Substitutions in a minibinder against a GLPGLI family protein

Our target was a GLPGLI family protein from Winogradskyella.

Target sequence: MNEPYYLISNEYEGITYRMHELVFKNDSIVNEIFKYSCGSKTSEYKYKVENDSLTIFNFRENQNKSYEIKNNELWNSDLKQIYMTNEKLENKESFIVAVEGDIWNGNSIDSKRKRKKEFKKFLKKRIKNKKQMEQNFLKGYDSFIKYGSYKGTIEYLNK

Starting minibinder: MTEEEERKIMEQLGITKEQFDQIAEHLKDDKEFQEYVEQKENGELSKEEEDQILFEIFAVYLMFYI

Every structure and effect described here came from computational prediction, and none was confirmed by experiment.

Round 1 combined I15F, T16M, E56M and V60R, and the prediction classed the set as strongly affinity-reducing. The binder's loop residues I15 and T16 had no steady contact, but its fourth helix did. There, E56 had formed salt bridges to target K120 and K130, hydrogen-bonded to Y156 and rested against F119, while V60 lay against target K116 and F119. The variant could not be placed reliably. Removing an acid and adding an arginine among lysines was a likely cause, though the substitutions were not separated.

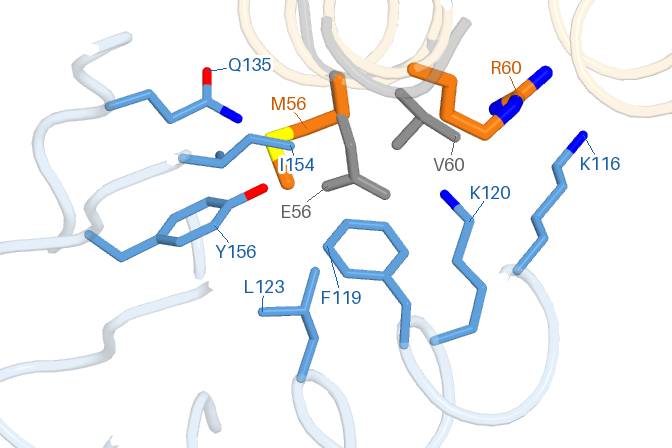
E56M and V60R laid onto the earlier pose near target K116, F119, K120 and Y156, with old side chains gray, new ones orange and target residues blue. Dashes in these pictures mark polar contacts in a single prediction; the text counts only contacts that most of the models share.

Round 2 applied Q52L, and contact with the target was predicted to weaken. This fourth-helix glutamine had hydrogen-bonded to the backbone of target K130 and M133, leaned on K130 and Q135, and bonded to Q135 through its own backbone. Leucine kept only the packing against Q135. That was apparently too little in exchange, even with a new salt bridge from binder E49 to target K131.

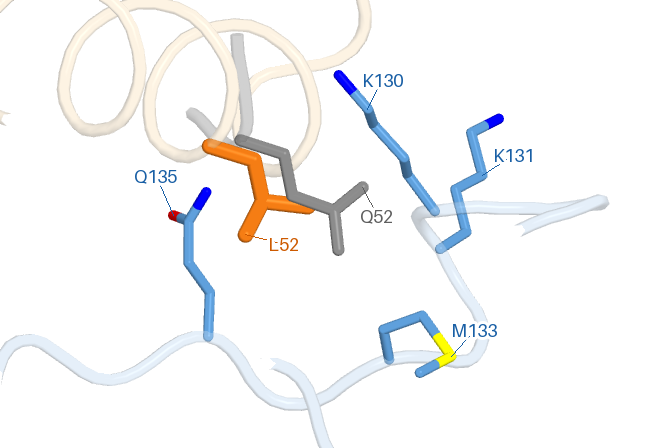
Q52L with target K130, K131, M133 and Q135.

In round 3, the binder with F55Q was expected to bind less avidly than the incumbent, still our starting design. The phenylalanine, one turn further along the helix, had lain across target Q135, N136 and F137. With glutamine, no dependable pose emerged, which suggested that a flexible polar chain could not replace a broad nonpolar ring.

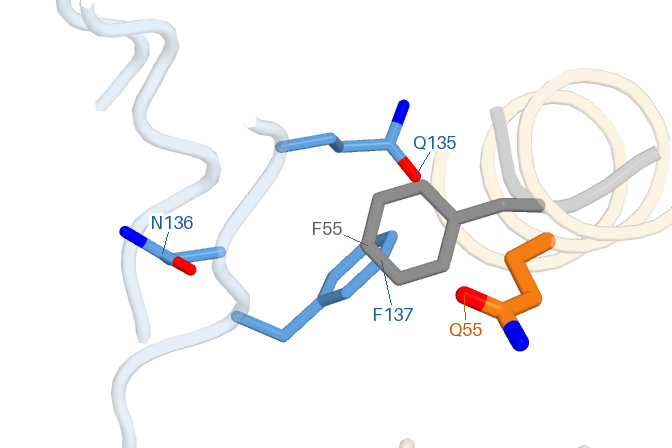
F55Q with target Q135, N136 and F137.

Round 4 tried F55K, which was computed to be strongly affinity-reducing. The ring's packing along target Q135 to F137 again gave way to an uncertain placement. Lysine probably compounded the loss of that flat surface by bringing positive charge toward a target already rich in it.

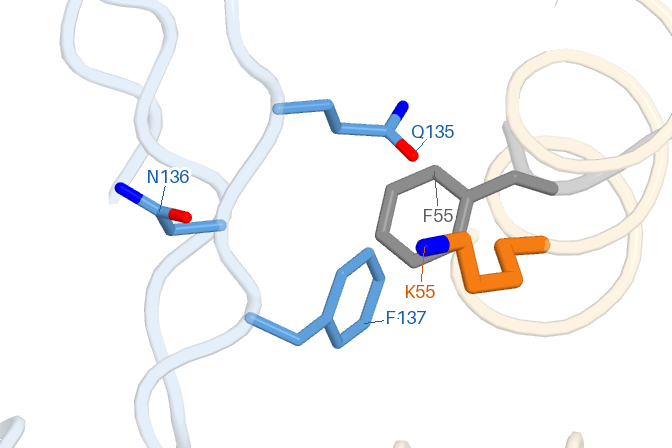
F55K beside target Q135, N136 and F137.

When E56L was applied in round 5, the modelled association weakened greatly. Leucine could in principle have covered target F119, but could not reproduce glutamate's bonds to K120, K130 and Y156, and the complex had no trustworthy arrangement. This single change pointed to the carboxylate as the valuable part of binder E56.

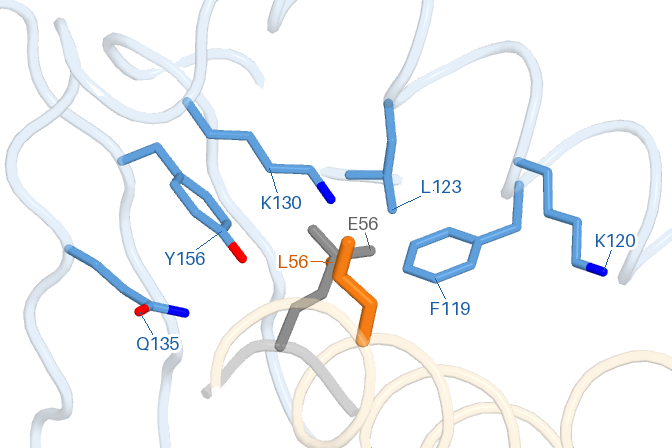
E56L with target F119, K120, K130 and Y156.

With Q52K, in round 6, the binder was predicted to hold on less avidly than the incumbent. Lysine only grazed target Q135, and glutamine's hydrogen bonds were gone. Binder E48 also came away from target K131, and binder F64 from target F95. A positive side chain may have been unwelcome so near target K130 and K131.

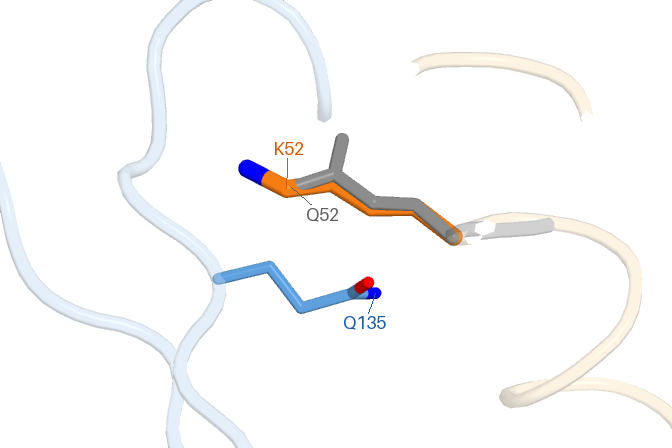
Q52K beside target Q135, with the old binder laid onto the new pose.

Round 7 brought E56R, classed in the prediction as strongly affinity-reducing. Where glutamate had paired with target K120 and K130, arginine offered a like charge, and no convincing pose was found. As with leucine, losing the acid seemed the simplest explanation, perhaps with repulsion added.

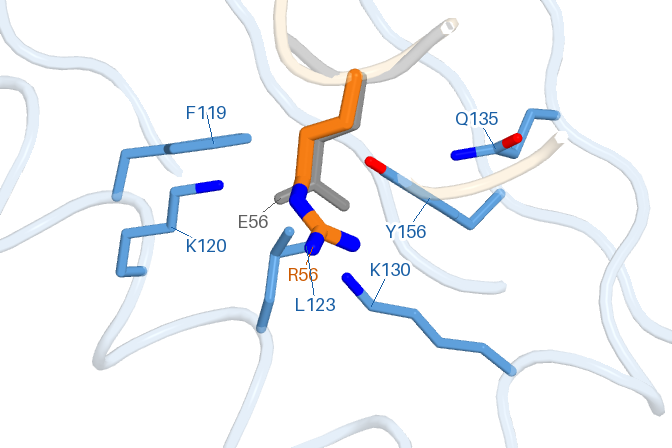
E56R laid onto the earlier pose among target F119, K120, K130 and Y156.

With D51N applied in round 8, binding was predicted to strengthen, and this variant became the incumbent. Neither aspartate nor asparagine at this fourth-helix position touched the target steadily. Nearby, binder E49 gained a salt bridge to target K131, while binder E48 and Q52 stopped packing against target K131 and K130, respectively. These mixed changes did not clearly explain the gain.

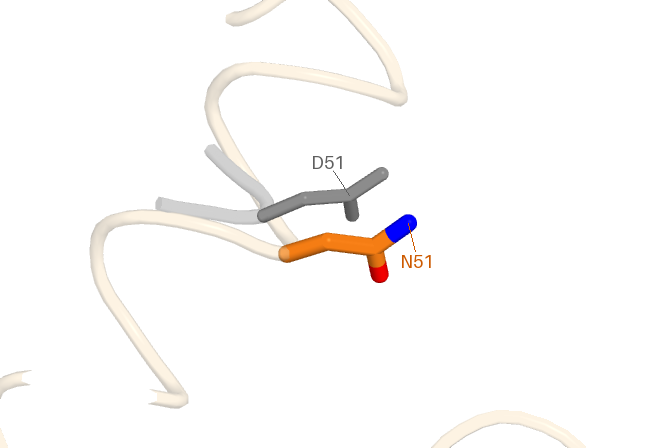
D51N, with no target residue close enough to be drawn.

In round 9, the binder carrying E48L, F55S, A59P and M63Q was expected to bind far less avidly than the incumbent. All lay in the fourth helix. Besides the F55 ring, the binder gave up E48, which had paired with target K159; A59, which had touched target I154; and M63, which had nestled among target F95, I96, F137 and G152 to I154. No reliable pose remained. Proline may have distorted the helix, and the polar replacements probably spoiled nonpolar packing, but the blame could not be divided.

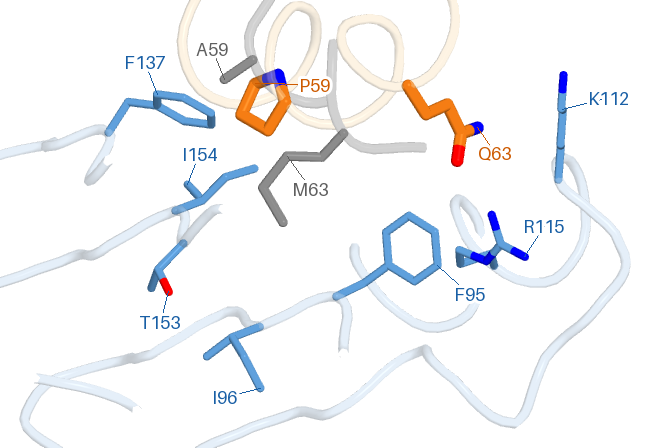
M63Q and A59P laid onto the earlier pose near target F95, I96, F137 and I154.

Round 10 introduced Q52Y, which was predicted to be affinity-enhancing and was carried forward with D51N. Tyrosine gave up glutamine's hydrogen bonds to the backbone of target K130 and M133, but kept the backbone bond to Q135 and lay against K130, Q135 and Y156. Binder E49 lost its hold on target K131, and binder E56 its bridge to target K130. The broad ring apparently repaid those losses with packing that neither leucine nor lysine had supplied.

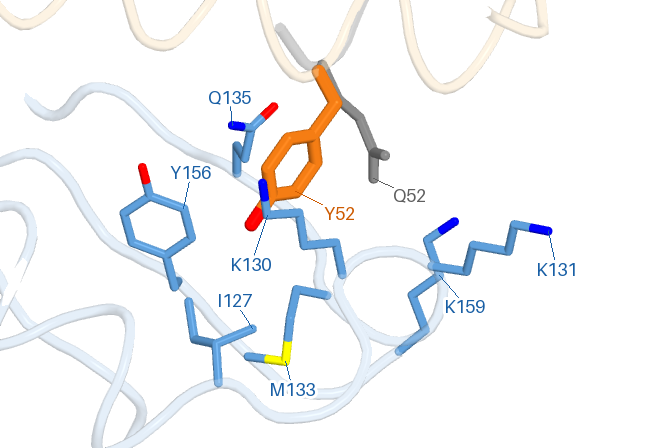
Q52Y with target K130, M133, Q135 and Y156.

When F55Y was applied in round 11, the computed interaction weakened sharply. Phenylalanine had fitted against target Q135, N136 and F137, yet a single added hydroxyl left the binder without a credible placement. The site may have had no room for that group, or no partner to compensate for burying it.

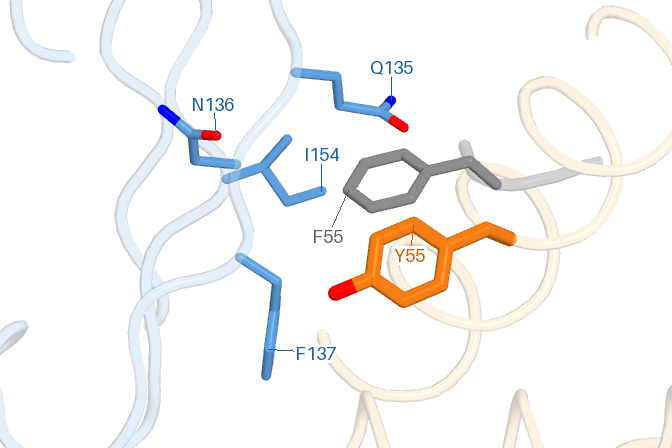
F55Y with target Q135, N136, F137 and I154.

Round 12 combined E32G, E56R, A59L and F64I, giving a binder predicted to attach far less avidly than the incumbent. Binder E32, in the third helix, had bridged to target K116 and K120, and binder F64 had sat among target F95, W104, R115, K116 and F119. Leucine also added bulk where alanine had met target F137 and I154. The pose became uncertain. Since E56R had been very damaging alone, we learned little about its companions.

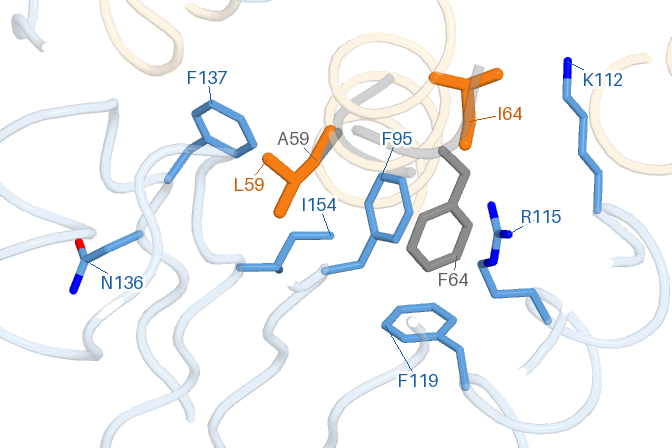
F64I and A59L laid onto the earlier pose near target F95, R115, F119, F137 and I154.

Round 13 brought L13V, E41D, V60S and M63L, a set modelled as affinity-enhancing, and all four joined the incumbent. In the binder's first helix, V13 still touched target F137, while position 41, in the third, stayed out of steady contact. Serine at 60 kept valine's contact with target F119. Leucine at 63 retained target F95, G152 and I154, exchanging I96 and T153 for K151, and binder E56 gained packing against target L123. The fourth helix may have seated more comfortably, but no single substitution could take the credit.

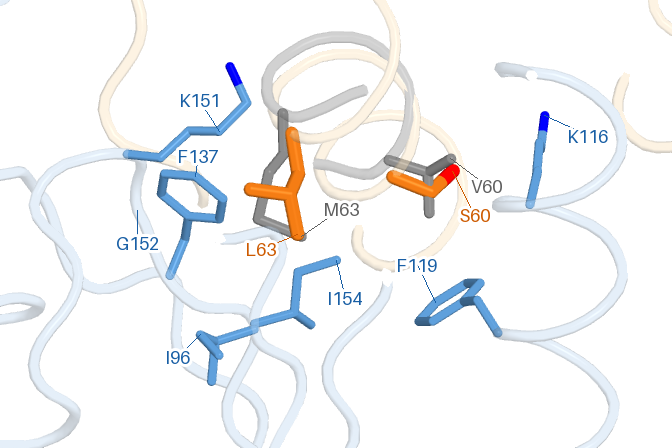
M63L and V60S with target I96, F119, K151, G152 and I154.

On applying T16Y in round 14, the predicted grip on the target weakened greatly. Neither residue at this binder loop position made steady contact, yet the pose shifted. Binder E48 lost its salt bridge to target K159, and binder E56 parted from target F119 and K120. The effect seemed indirect, perhaps through the bulky ring changing how the binder's helices sat together.

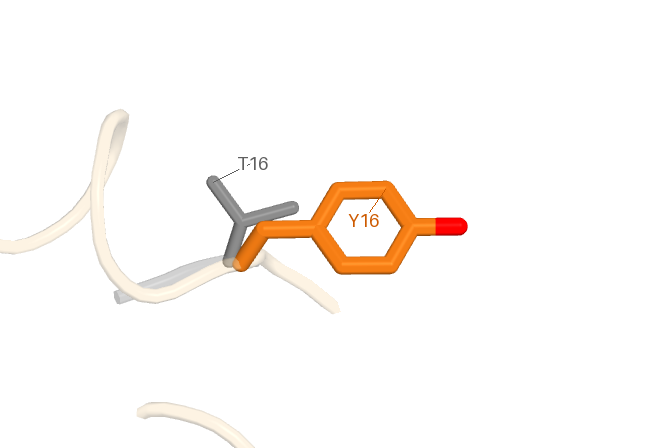
T16Y, with the old binder laid onto the new pose and no target residue near enough to be drawn.

In round 15, the binder with L62F was expected to bind less avidly than the incumbent. Both side chains at this fourth-helix position rested against target F137, so the contacts did not explain the decline. The larger, stiffer ring may simply have fitted less well.

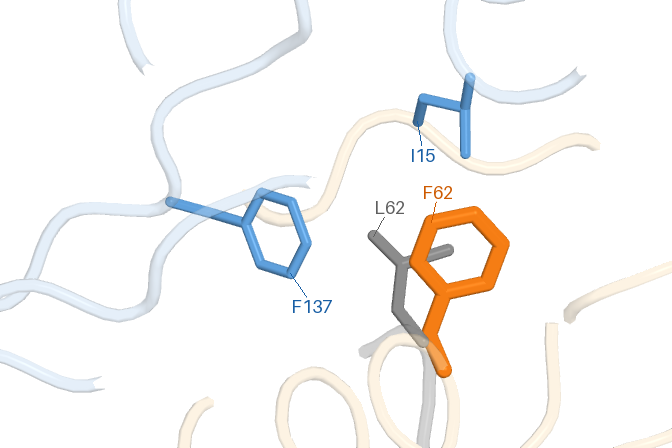
L62F with the target's I15 and F137.

Round 16 tested A59G, and the prediction classed it as strongly affinity-reducing. The binder's alanine had pressed its methyl group against target I154, and with glycine the complex could not be modelled with confidence. Glycine both removes that group and tends to loosen a helix, and either effect could have mattered.

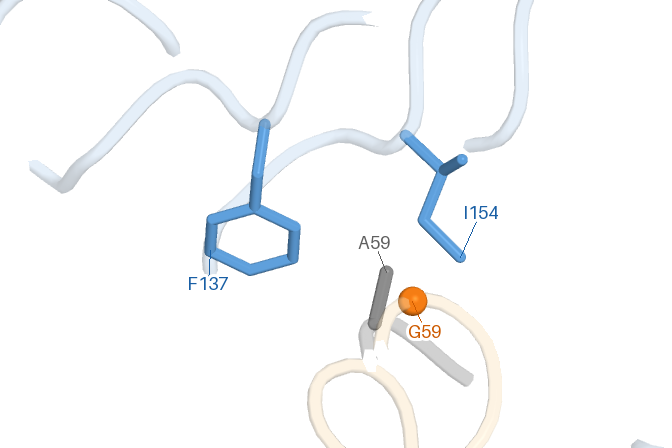
A59G laid onto the earlier pose beside target F137 and I154.

When F55L, A59V, Y61H and Y65R were applied in round 17, binding was predicted to weaken greatly. In a shifted pose, binder L55 reached only target Q135, losing N136 and F137, although binder V59 touched F137 as well as I154. Binder Y61 had packed against and hydrogen-bonded to target K116, which histidine only brushed. Binder Y65 had rested on target K112, whereas arginine just skimmed R115.

Elsewhere, binder E56 swapped target K120 for K130, binder E49 regained its bridge to K131, and binder L63 left K151. The backbone hydrogen bond to target K139 passed from binder G14 to E11. Losing aromatic surface along the fourth helix plausibly outweighed the new contacts, though no substitution was isolated.

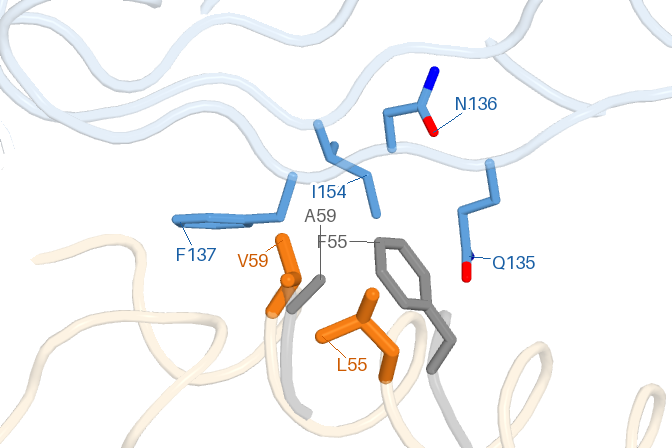
F55L and A59V with target Q135, N136, F137 and I154.

In round 18, the binder with Q22E, E32Q, L62I and Y65I was predicted to bind far less avidly than the incumbent. Position 22, in the second helix, made no steady contact before or after. The others all lost their target partners: K120 for position 32, F137 for 62 and K112 for 65. The pose moved, breaking the bridges from binder E48 to target K159 and from binder E56 to target K120, and drawing binder L63 off K151. Lost charge pairing and lost packing probably both contributed.

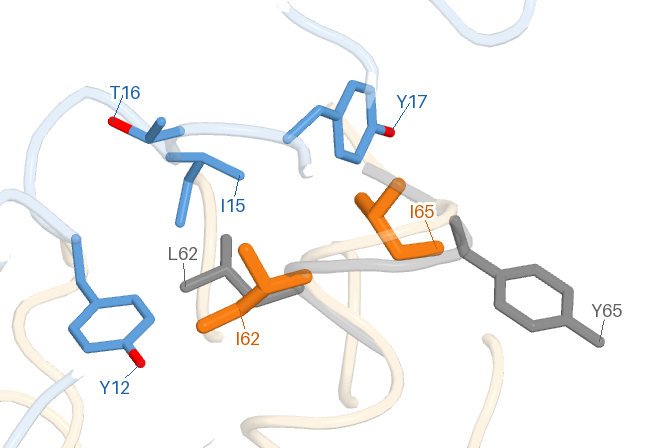
Y65I and L62I near the target's Y12, I15, T16 and Y17, with the old binder laid onto the new pose.

The best design overall was therefore the incumbent from round 13, carrying L13V, E41D, D51N, Q52Y, V60S and M63L. It was predicted to bind far better than the starting design, and its interface was modelled with confidence.

Final sequence: MTEEEERKIMEQVGITKEQFDQIAEHLKDDKEFQEYVEQKDNGELSKEEENYILFEIFASYLLFYI

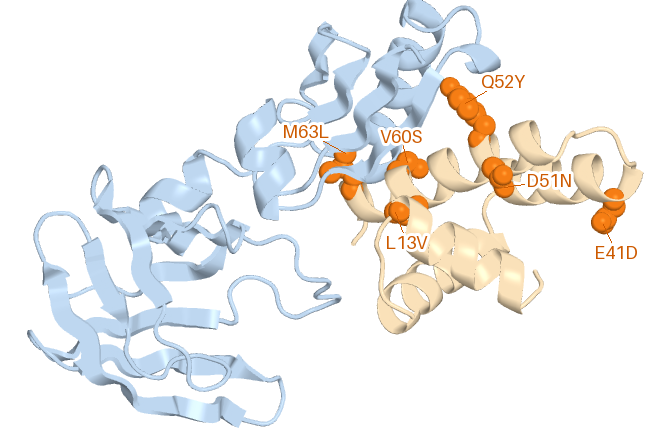
The whole final complex, with the target pale blue, the binder pale orange and the side chains that differ from the start as orange spheres.

So what did this target want from a binder? The predictions favored an intact fourth helix with a closely fitted, largely nonpolar face. That meant phenylalanine at 55 against target Q135 to F137, alanine at 59 against I154, and leucine rather than phenylalanine at 62 against F137. At 52, tyrosine lying on target K130, Q135 and Y156 did best, followed by glutamine. Binder L63 and F64 covered the patch around target F95, the small S60 met F119, and Y61 and Y65 lay along target K116 and K112, although these positions were only ever changed in groups.

Around that face, the predictions favored acids opposite the target's lysines. The clearest case was binder E56, paired with target K120 and bonded to Y156, accompanied by binder D30, E32 and E48 opposite K116, K120 and K159. Placement seemed to matter more than total charge, since neutral asparagine was preferred at 51, which had no steady partner. The predictions disfavored positive side chains at 52, 55 and 56, leucine at 52 or 56, even an added hydroxyl at 55, glycine at 59, and tyrosine at loop position 16, although that position had no steady contact with the target.